Substitution analysis of a minibinder against a Streptomyces nitroreductase domain-containing protein

The binder covers an exposed β-strand edge and the neighboring, largely nonpolar surface of a nitroreductase domain-containing protein from Streptomyces. The first strand of the 68-residue minibinder pairs with that edge, and its first helix lies alongside.

Target sequence: MPPEVLASLFATATAPVRSDLPPAPSGGRDSVWIAGVVRGVPGVPTGAYLYERGAHALVATRGVDAARAVLYAAKSPMLADECRTATASLVVCGDPRGGIVAYGDRWYRMLNIAAGTAVQRVALAAAAAGLDSHVHCDFDLTGIADALALPAPLTPLVLVTVGRAAPDRTDPQLPLRGTITSERDSD

Starting binder sequence: MLTPEEAAEAIARAIYDIYGGDKDKEIVVFRLGPMPDVPEFIAKLKELLKKYGINPDAVKVIFPSSDD

Predicted structure:
Amino acid sequence: MPPEVLASLFATATAPVRSDLPPAPSGGRDSVWIAGVVRGVPGVPTGAYLYERGAHALVATRGVDAARAVLYAAKSPMLADECRTATASLVVCGDPRGGIVAYGDRWYRMLNIAAGTAVQRVALAAAAAGLDSHVHCDFDLTGIADALALPAPLTPLVLVTVGRAAPDRTDPQLPLRGTITSERDSD
Amino acid sequence: MLTPEEAAEAIARAIYDIYGGDKDKEIVVFRLGPMPDVPEFIAKLKELLKKYGINPDAVKVIFPSSDD
Repeated sequence: MPPEVLASLFATATAPVRSDLPPAPSGGRDSVWIAGVVRGVPGVPTGAYLYERGAHALVATRGVDAARAVLYAAKSPMLADECRTATASLVVCGDPRGGIVAYGDRWYRMLNIAAGTAVQRVALAAAAAGLDSHVHCDFDLTGIADALALPAPLTPLVLVTVGRAAPDRTDPQLPLRGTITSERDSD
Repeated sequence: MLTPEEAAEAIARAIYDIYGGDKDKEIVVFRLGPMPDVPEFIAKLKELLKKYGINPDAVKVIFPSSDD
């Protein structure tokens, strides 16, 4: 995946929406945030990132160990395999309490609608770039939040895998980072 | 689009939210697009990091290979 395609995924997903979702009442933060694990993008170090839309920048949350942590937090073998092979495992996040004062019980529903919009934008941008994408709504929320070191109060809402890393790689650069790997007899 | 100062403030705040006030590890920031006033951005970012108690030398900013 070219770095300009990665940039377009983040920017498109978080582009301002006219309308239905109010701004979060706290500190001028966006209602929807994108975090994720990136690997195999030229010039972008493998790691976990939070997208800062205002600055059009990725801020690392964890180094190379983040790809392993996402795999451990995955609920299903299929999600774990997709996260292992994806160029980007993106997580649409928000603050479930950020709009409760303004909107009460409707806030969480409004937030999830905004998250769905962001996911659709990621899928469309991926397709335009000739990349596969897969949406997952059933995962370990706490495990993913911890794996990405998401700053409170950001909570994972939807996970989207985009693209594939090199075909002969199933583990993105982690075998030697944990110091000692298990003996090879641990299938 | 934010000014260099506003961009530096947004990034410094994100670093503080993620790491708090004290980290010795290298913190990577990857700029996804060009920035016309890189020296002003870097200077302001370092100022804000010091104000937050974050070692500015622990932060590495990476820019796109084709600069403007």

All structures are predicted, and each effect comes from comparing computed interfaces rather than from measurement. Every variant is made from the best binder so far, called the template, and replaces it only if the modelled interface improves.

Y19K+R31M leaves computed binding about the same. In the binder's first helix, Lys19 loses the hydrogen bonds that Tyr19 makes to the backbone of target Ala60 and Thr61. In its first strand, Met31 rests against target Ala57, whereas Arg31 bonds to the backbone of target Ala55. New packing, including binder Val29 against target Val59, may offset these losses.

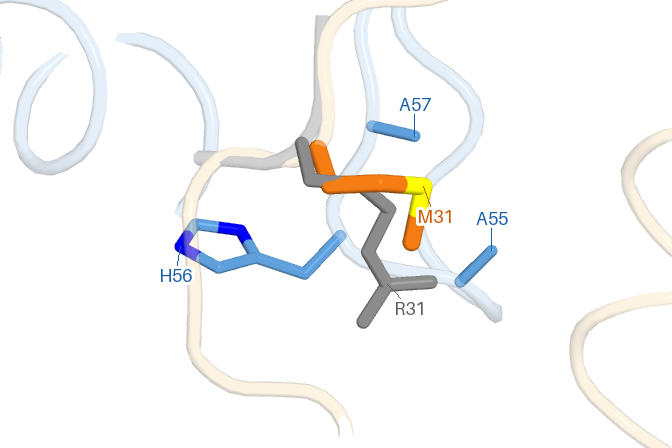
R31M beside target Ala55, His56 and Ala57, with the old side chain gray, the new one orange and target residues blue. These views use one predicted model apiece and draw its polar contacts as dashes; some don't hold up in repeat predictions, and the text doesn't count them.

With G21Q, predicted affinity is essentially unchanged. Neither glycine nor glutamine at this loop position keeps a lasting contact with the target.

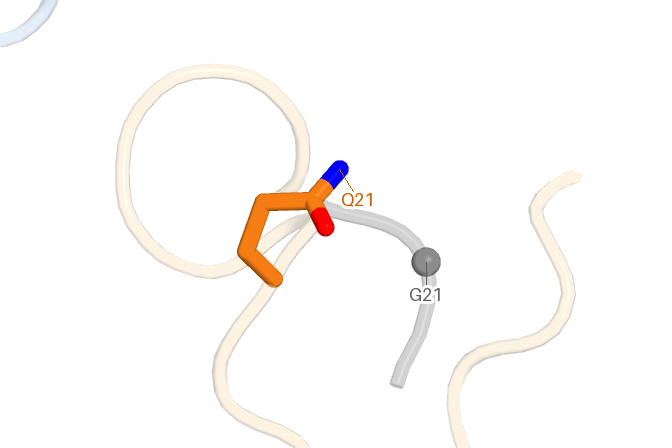
G21Q, with the old binder laid onto the new pose and no target residue near enough to draw.

I18L+L32I is far less likely to bind, by the model. In the template, helix residue Ile18 lies against target Leu50, Val59, Thr61 and Pro151, while loop residue Leu32 fits among target Ala7, Tyr51, His56 and Leu58. The variant cannot be placed reliably. Both substitutions preserve size and hydrophobicity, suggesting that branching matters at one or both sites.

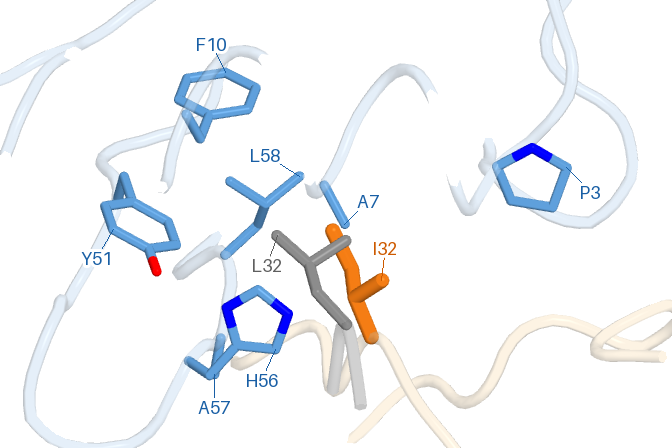
L32I among target Ala7, Phe10, Tyr51, His56 and Leu58.

Computed binding goes down sharply with V28P. Binder Val28, in the first strand, shares a backbone hydrogen bond with target Ala60. Proline lacks an amide hydrogen and restricts the backbone, so it probably disrupts strand pairing, although no dependable complex is available to confirm this.

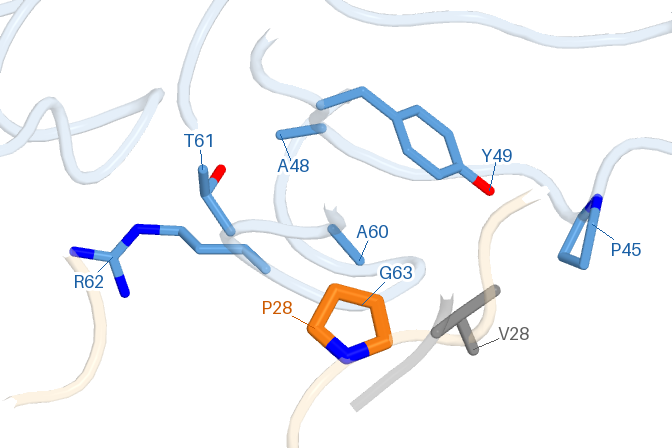
V28P laid onto the template's pose, near target Tyr49, Ala60 and Thr61.

A14V is expected to enhance affinity. Binder Ala14, in the first helix, only grazes target Val59, whereas valine reaches target Trp33, Glu52 and Val59. Its extra methyl groups appear to fill spare room under the helix, outweighing any repulsion as binder Arg13 approaches target Arg29. This variant becomes the template.

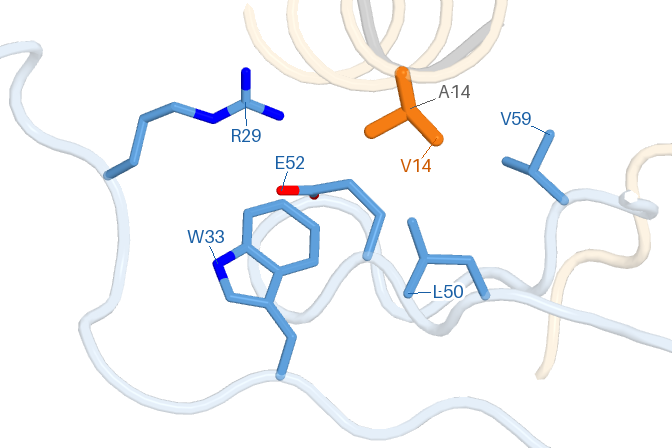
A14V with target Arg29, Trp33, Glu52 and Val59.

D67P makes no appreciable difference to computed binding. This loop position near the binder's C-terminus holds no stable target contact with either side chain.

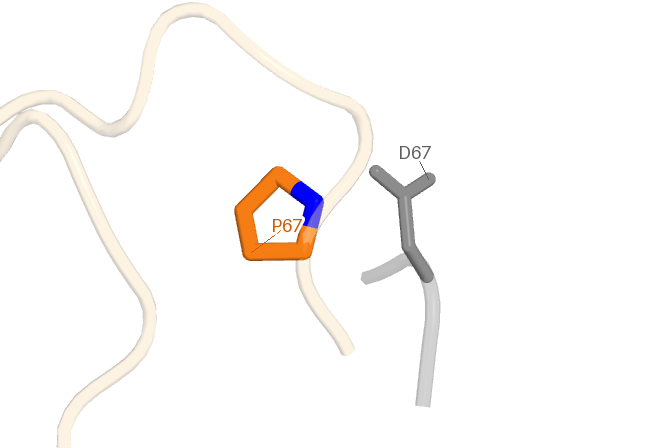
D67P, with the old binder superposed on the new pose and no target residue within drawing range.

The modelled interface deteriorates with A10P+Y19K. Binder position 10 still meets target Glu52, but Lys19 again gives up the tyrosine's hydrogen bonds, and binder Ile18 loses target Leu50. Proline may distort the first helix, which carries all these binder residues, but its effect cannot be separated from that of lysine.

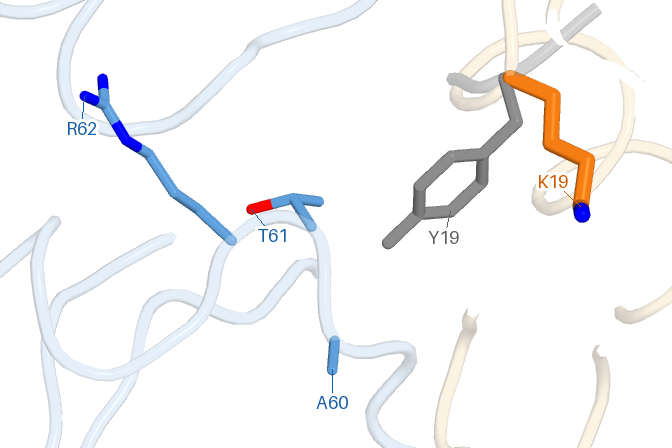
Y19K beside target Ala60, Thr61 and Arg62.

I27R+L32M is expected to reduce affinity greatly. Binder Ile27, in the first strand, has no persistent target contact, while Leu32 both fills a nonpolar site and forms a backbone hydrogen bond with target His56. The variant has no trustworthy placement. Flexible methionine may fit less well than leucine, or arginine may disturb the binder's own fold.

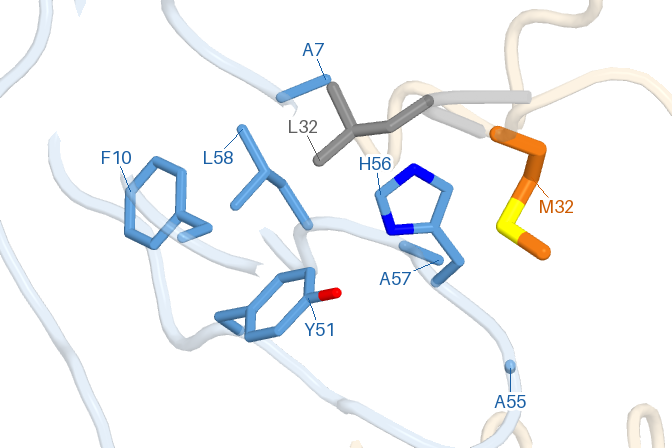
L32M laid onto the template's pose, among target Ala7, Tyr51, His56 and Leu58.

By the model, I11F makes binding much less likely. Binder Ile11, in the first helix, sits against target Ala55 and Ala57. These small residues let the helix approach closely, probably leaving too little room for a phenyl ring, though the variant's position is too uncertain to show this.

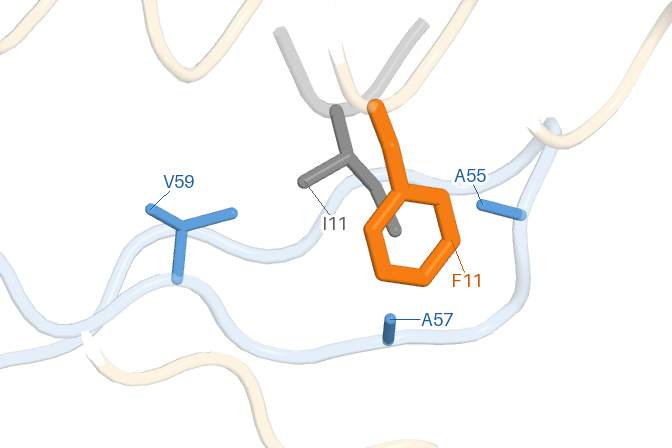
I11F facing target Ala55, Ala57 and Val59.

With F30Y, computed binding goes up. This strand residue keeps its backbone hydrogen bond to target Leu58 and its packing against target Gly43 and Val44, while losing target Pro45. The hydroxyl gains no evident partner, so the contacts do not explain the improvement. Tyr30 enters the template.

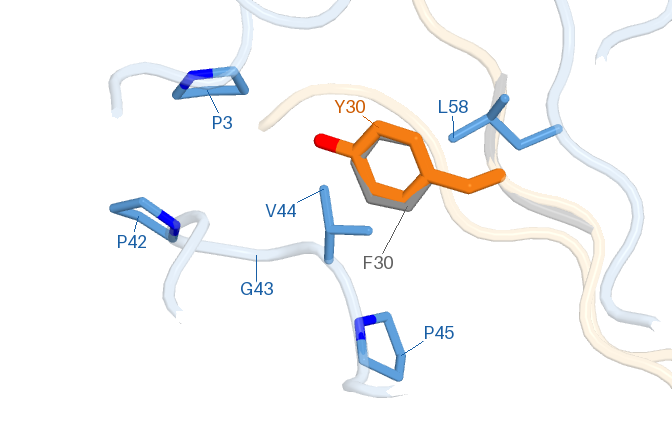
F30Y with target Gly43, Val44, Pro45 and Leu58.

P39A is about as likely to bind as the template, by the model. The position lies in the binder's second helix and does not engage the target before or after substitution.

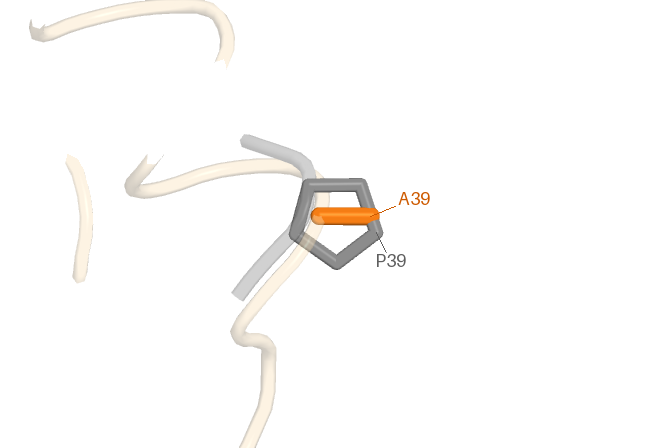
P39A, with no target residue close enough to appear.

L2W lowers computed binding. In the binder's N-terminal loop, tryptophan retains leucine's contact with target Gly54 and adds a hydrogen bond to that residue's backbone. Binder Tyr19 also gains packing against target Ala60. These additions leave the decline unexplained and show that more contacts need not mean a better prediction.

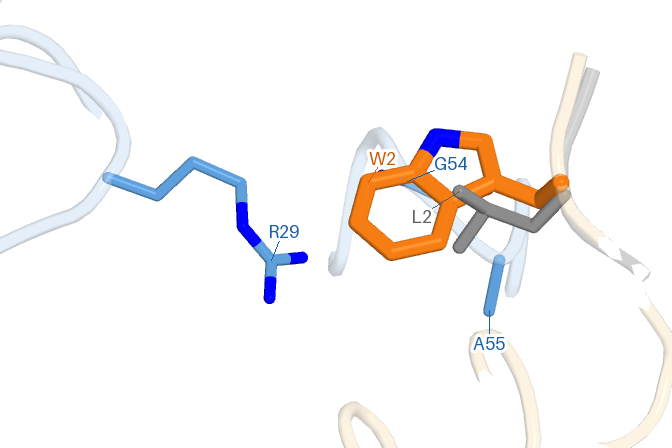
L2W near target Arg29, Gly54 and Ala55.

For A7L+V29W, the modelled interface deteriorates severely. Binder Ala7, in the first helix, contacts target Ala55, and strand residue Val29 only brushes target Ala57, Leu58 and Val59. The model finds no convincing arrangement for the variant. Either enlarged side chain could crowd the target and push the paired strands apart.

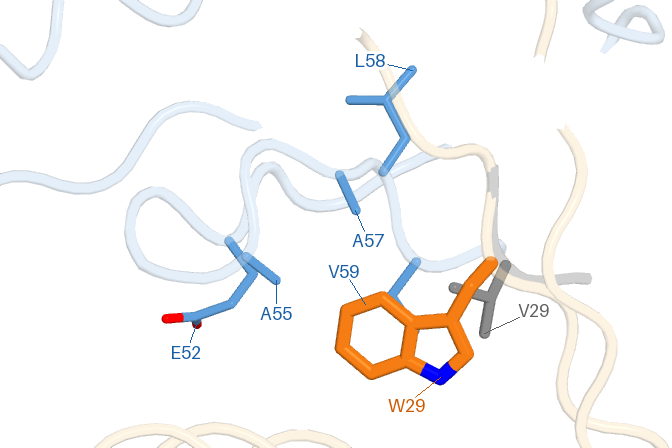
V29W alongside target Ala57, Leu58 and Val59.

Computed binding holds roughly steady with I18V+Y30L. In the binder's helix, the shorter Val18 keeps target Thr61 and Pro151 but loses Leu50 and Val59. In its strand, Leu30 trades target Gly43 for packing against Tyr49 and Leu58. Binder Tyr19 loses its bond to target Thr61, while binder Leu2, Arg13 and Pro64 gain contacts, so gains and losses may cancel.

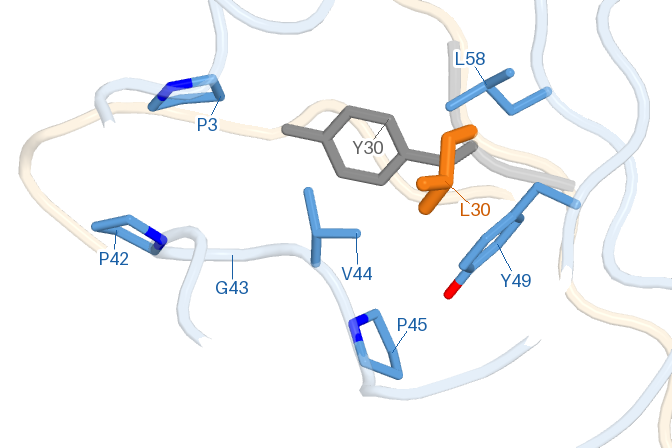
Y30L with target Gly43, Val44, Tyr49 and Leu58.

D17N+Y19Q, both in the first helix, is expected to leave affinity much as it is. Binder Asn17 touches target Pro151 as aspartate does, whereas Gln19 loses the tyrosine's bonds to target Ala60 and Thr61. Repacking may compensate: binder Val29 meets target Val59, and binder Tyr30 shifts to target Pro45 and Tyr49.

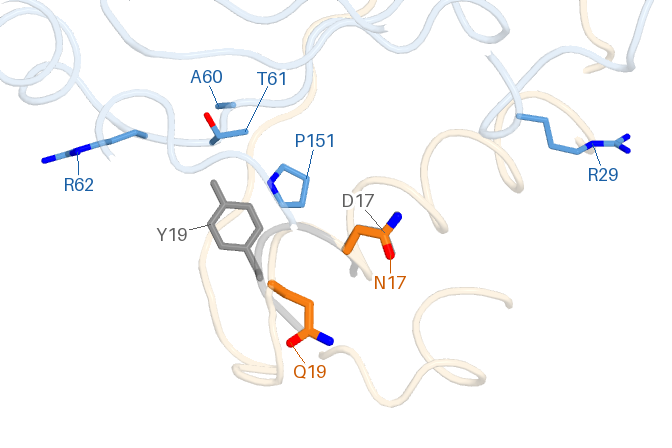
D17N+Y19Q near target Arg29, Ala60, Thr61 and Pro151.

R31Y is less likely to bind, by the model. Tyrosine at this strand position only skims target Ala55, His56 and Ala57 and loses arginine's hydrogen bond to the Ala55 backbone. Despite some new packing nearby, binder Leu32 also loses target Tyr51. Because the earlier Met31 variant loses the same bond without a net penalty, ring shape or disturbed packing may matter more than the bond alone.

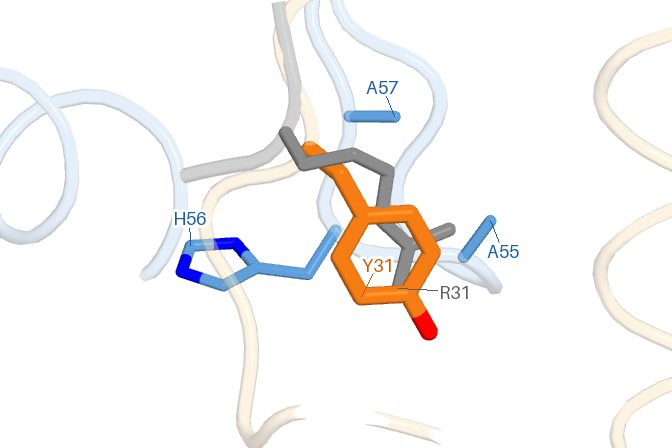
R31Y beside target Ala55, His56 and Ala57.

The modelled interface improves with K25R+Y30V. In a binder loop, Arg25 lightly contacts target Arg62, where lysine has no regular partner. Binder Val30 keeps the backbone bond to target Leu58 and the contact with Val44, exchanging target Gly43 for Tyr49. Binder Arg13, Tyr19 and Pro64 gain packing against target Arg29, Arg62 and Pro3, respectively. Compact, strand-favoring valine may let the binder settle more closely, but neither substitution is tested alone. Both are carried forward.

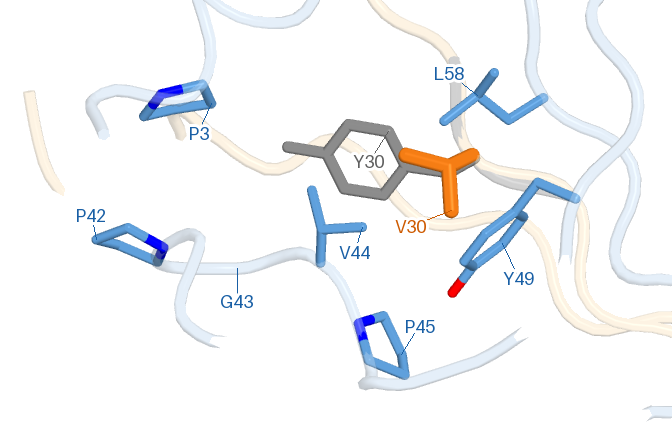
Y30V with target Pro3, Val44, Tyr49 and Leu58.

The best design overall is A14V+K25R+F30V relative to the start. By the model, it is far more likely to bind than the starting binder, and its interface is predicted with confidence.

Final binder sequence: MLTPEEAAEAIARVIYDIYGGDKDREIVVVRLGPMPDVPEFIAKLKELLKKYGINPDAVKVIFPSSDD

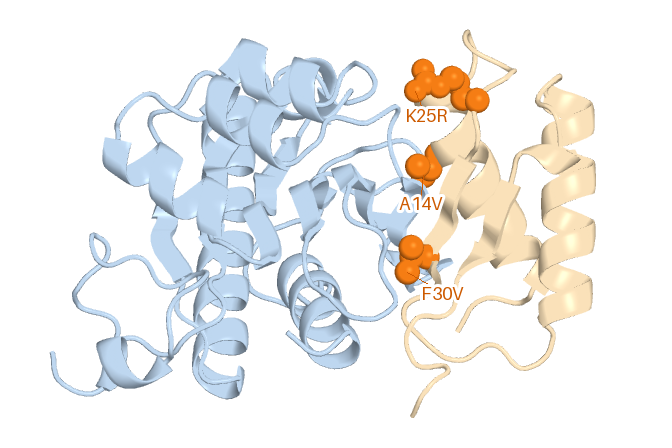
The final complex, with the target pale blue, the binder pale orange and the side chains changed by A14V+K25R+F30V as orange spheres.

The predictions favor a binder whose backbone at positions 28, 30 and 32 pairs with target Ala60, Leu58 and His56, flanked by closely fitted nonpolar side chains. On the binder's helix, these are Ile11 over target Ala55 and Ala57, valine rather than alanine at 14 against target Trp33 and Val59, and a β-branched residue at 18 beside target Thr61 and Pro151. Binder position 30 accepts aromatic or aliphatic residues, with valine in the best design. Binder Leu32 is best retained, although its replacements occur only in paired substitutions. Binder Tyr19 and Arg31 add hydrogen bonds to the target backbone, but these appear dispensable in some combinations.

The predictions disfavor proline in the pairing strand and aromatic replacements at binder positions 2, 11 and 31. Less certainly, they also disfavor proline within the first helix and added bulk at positions 7 and 29 together. The substitutions at binder positions 21, 39 and 67, which lack stable target contacts, offer no predicted gain.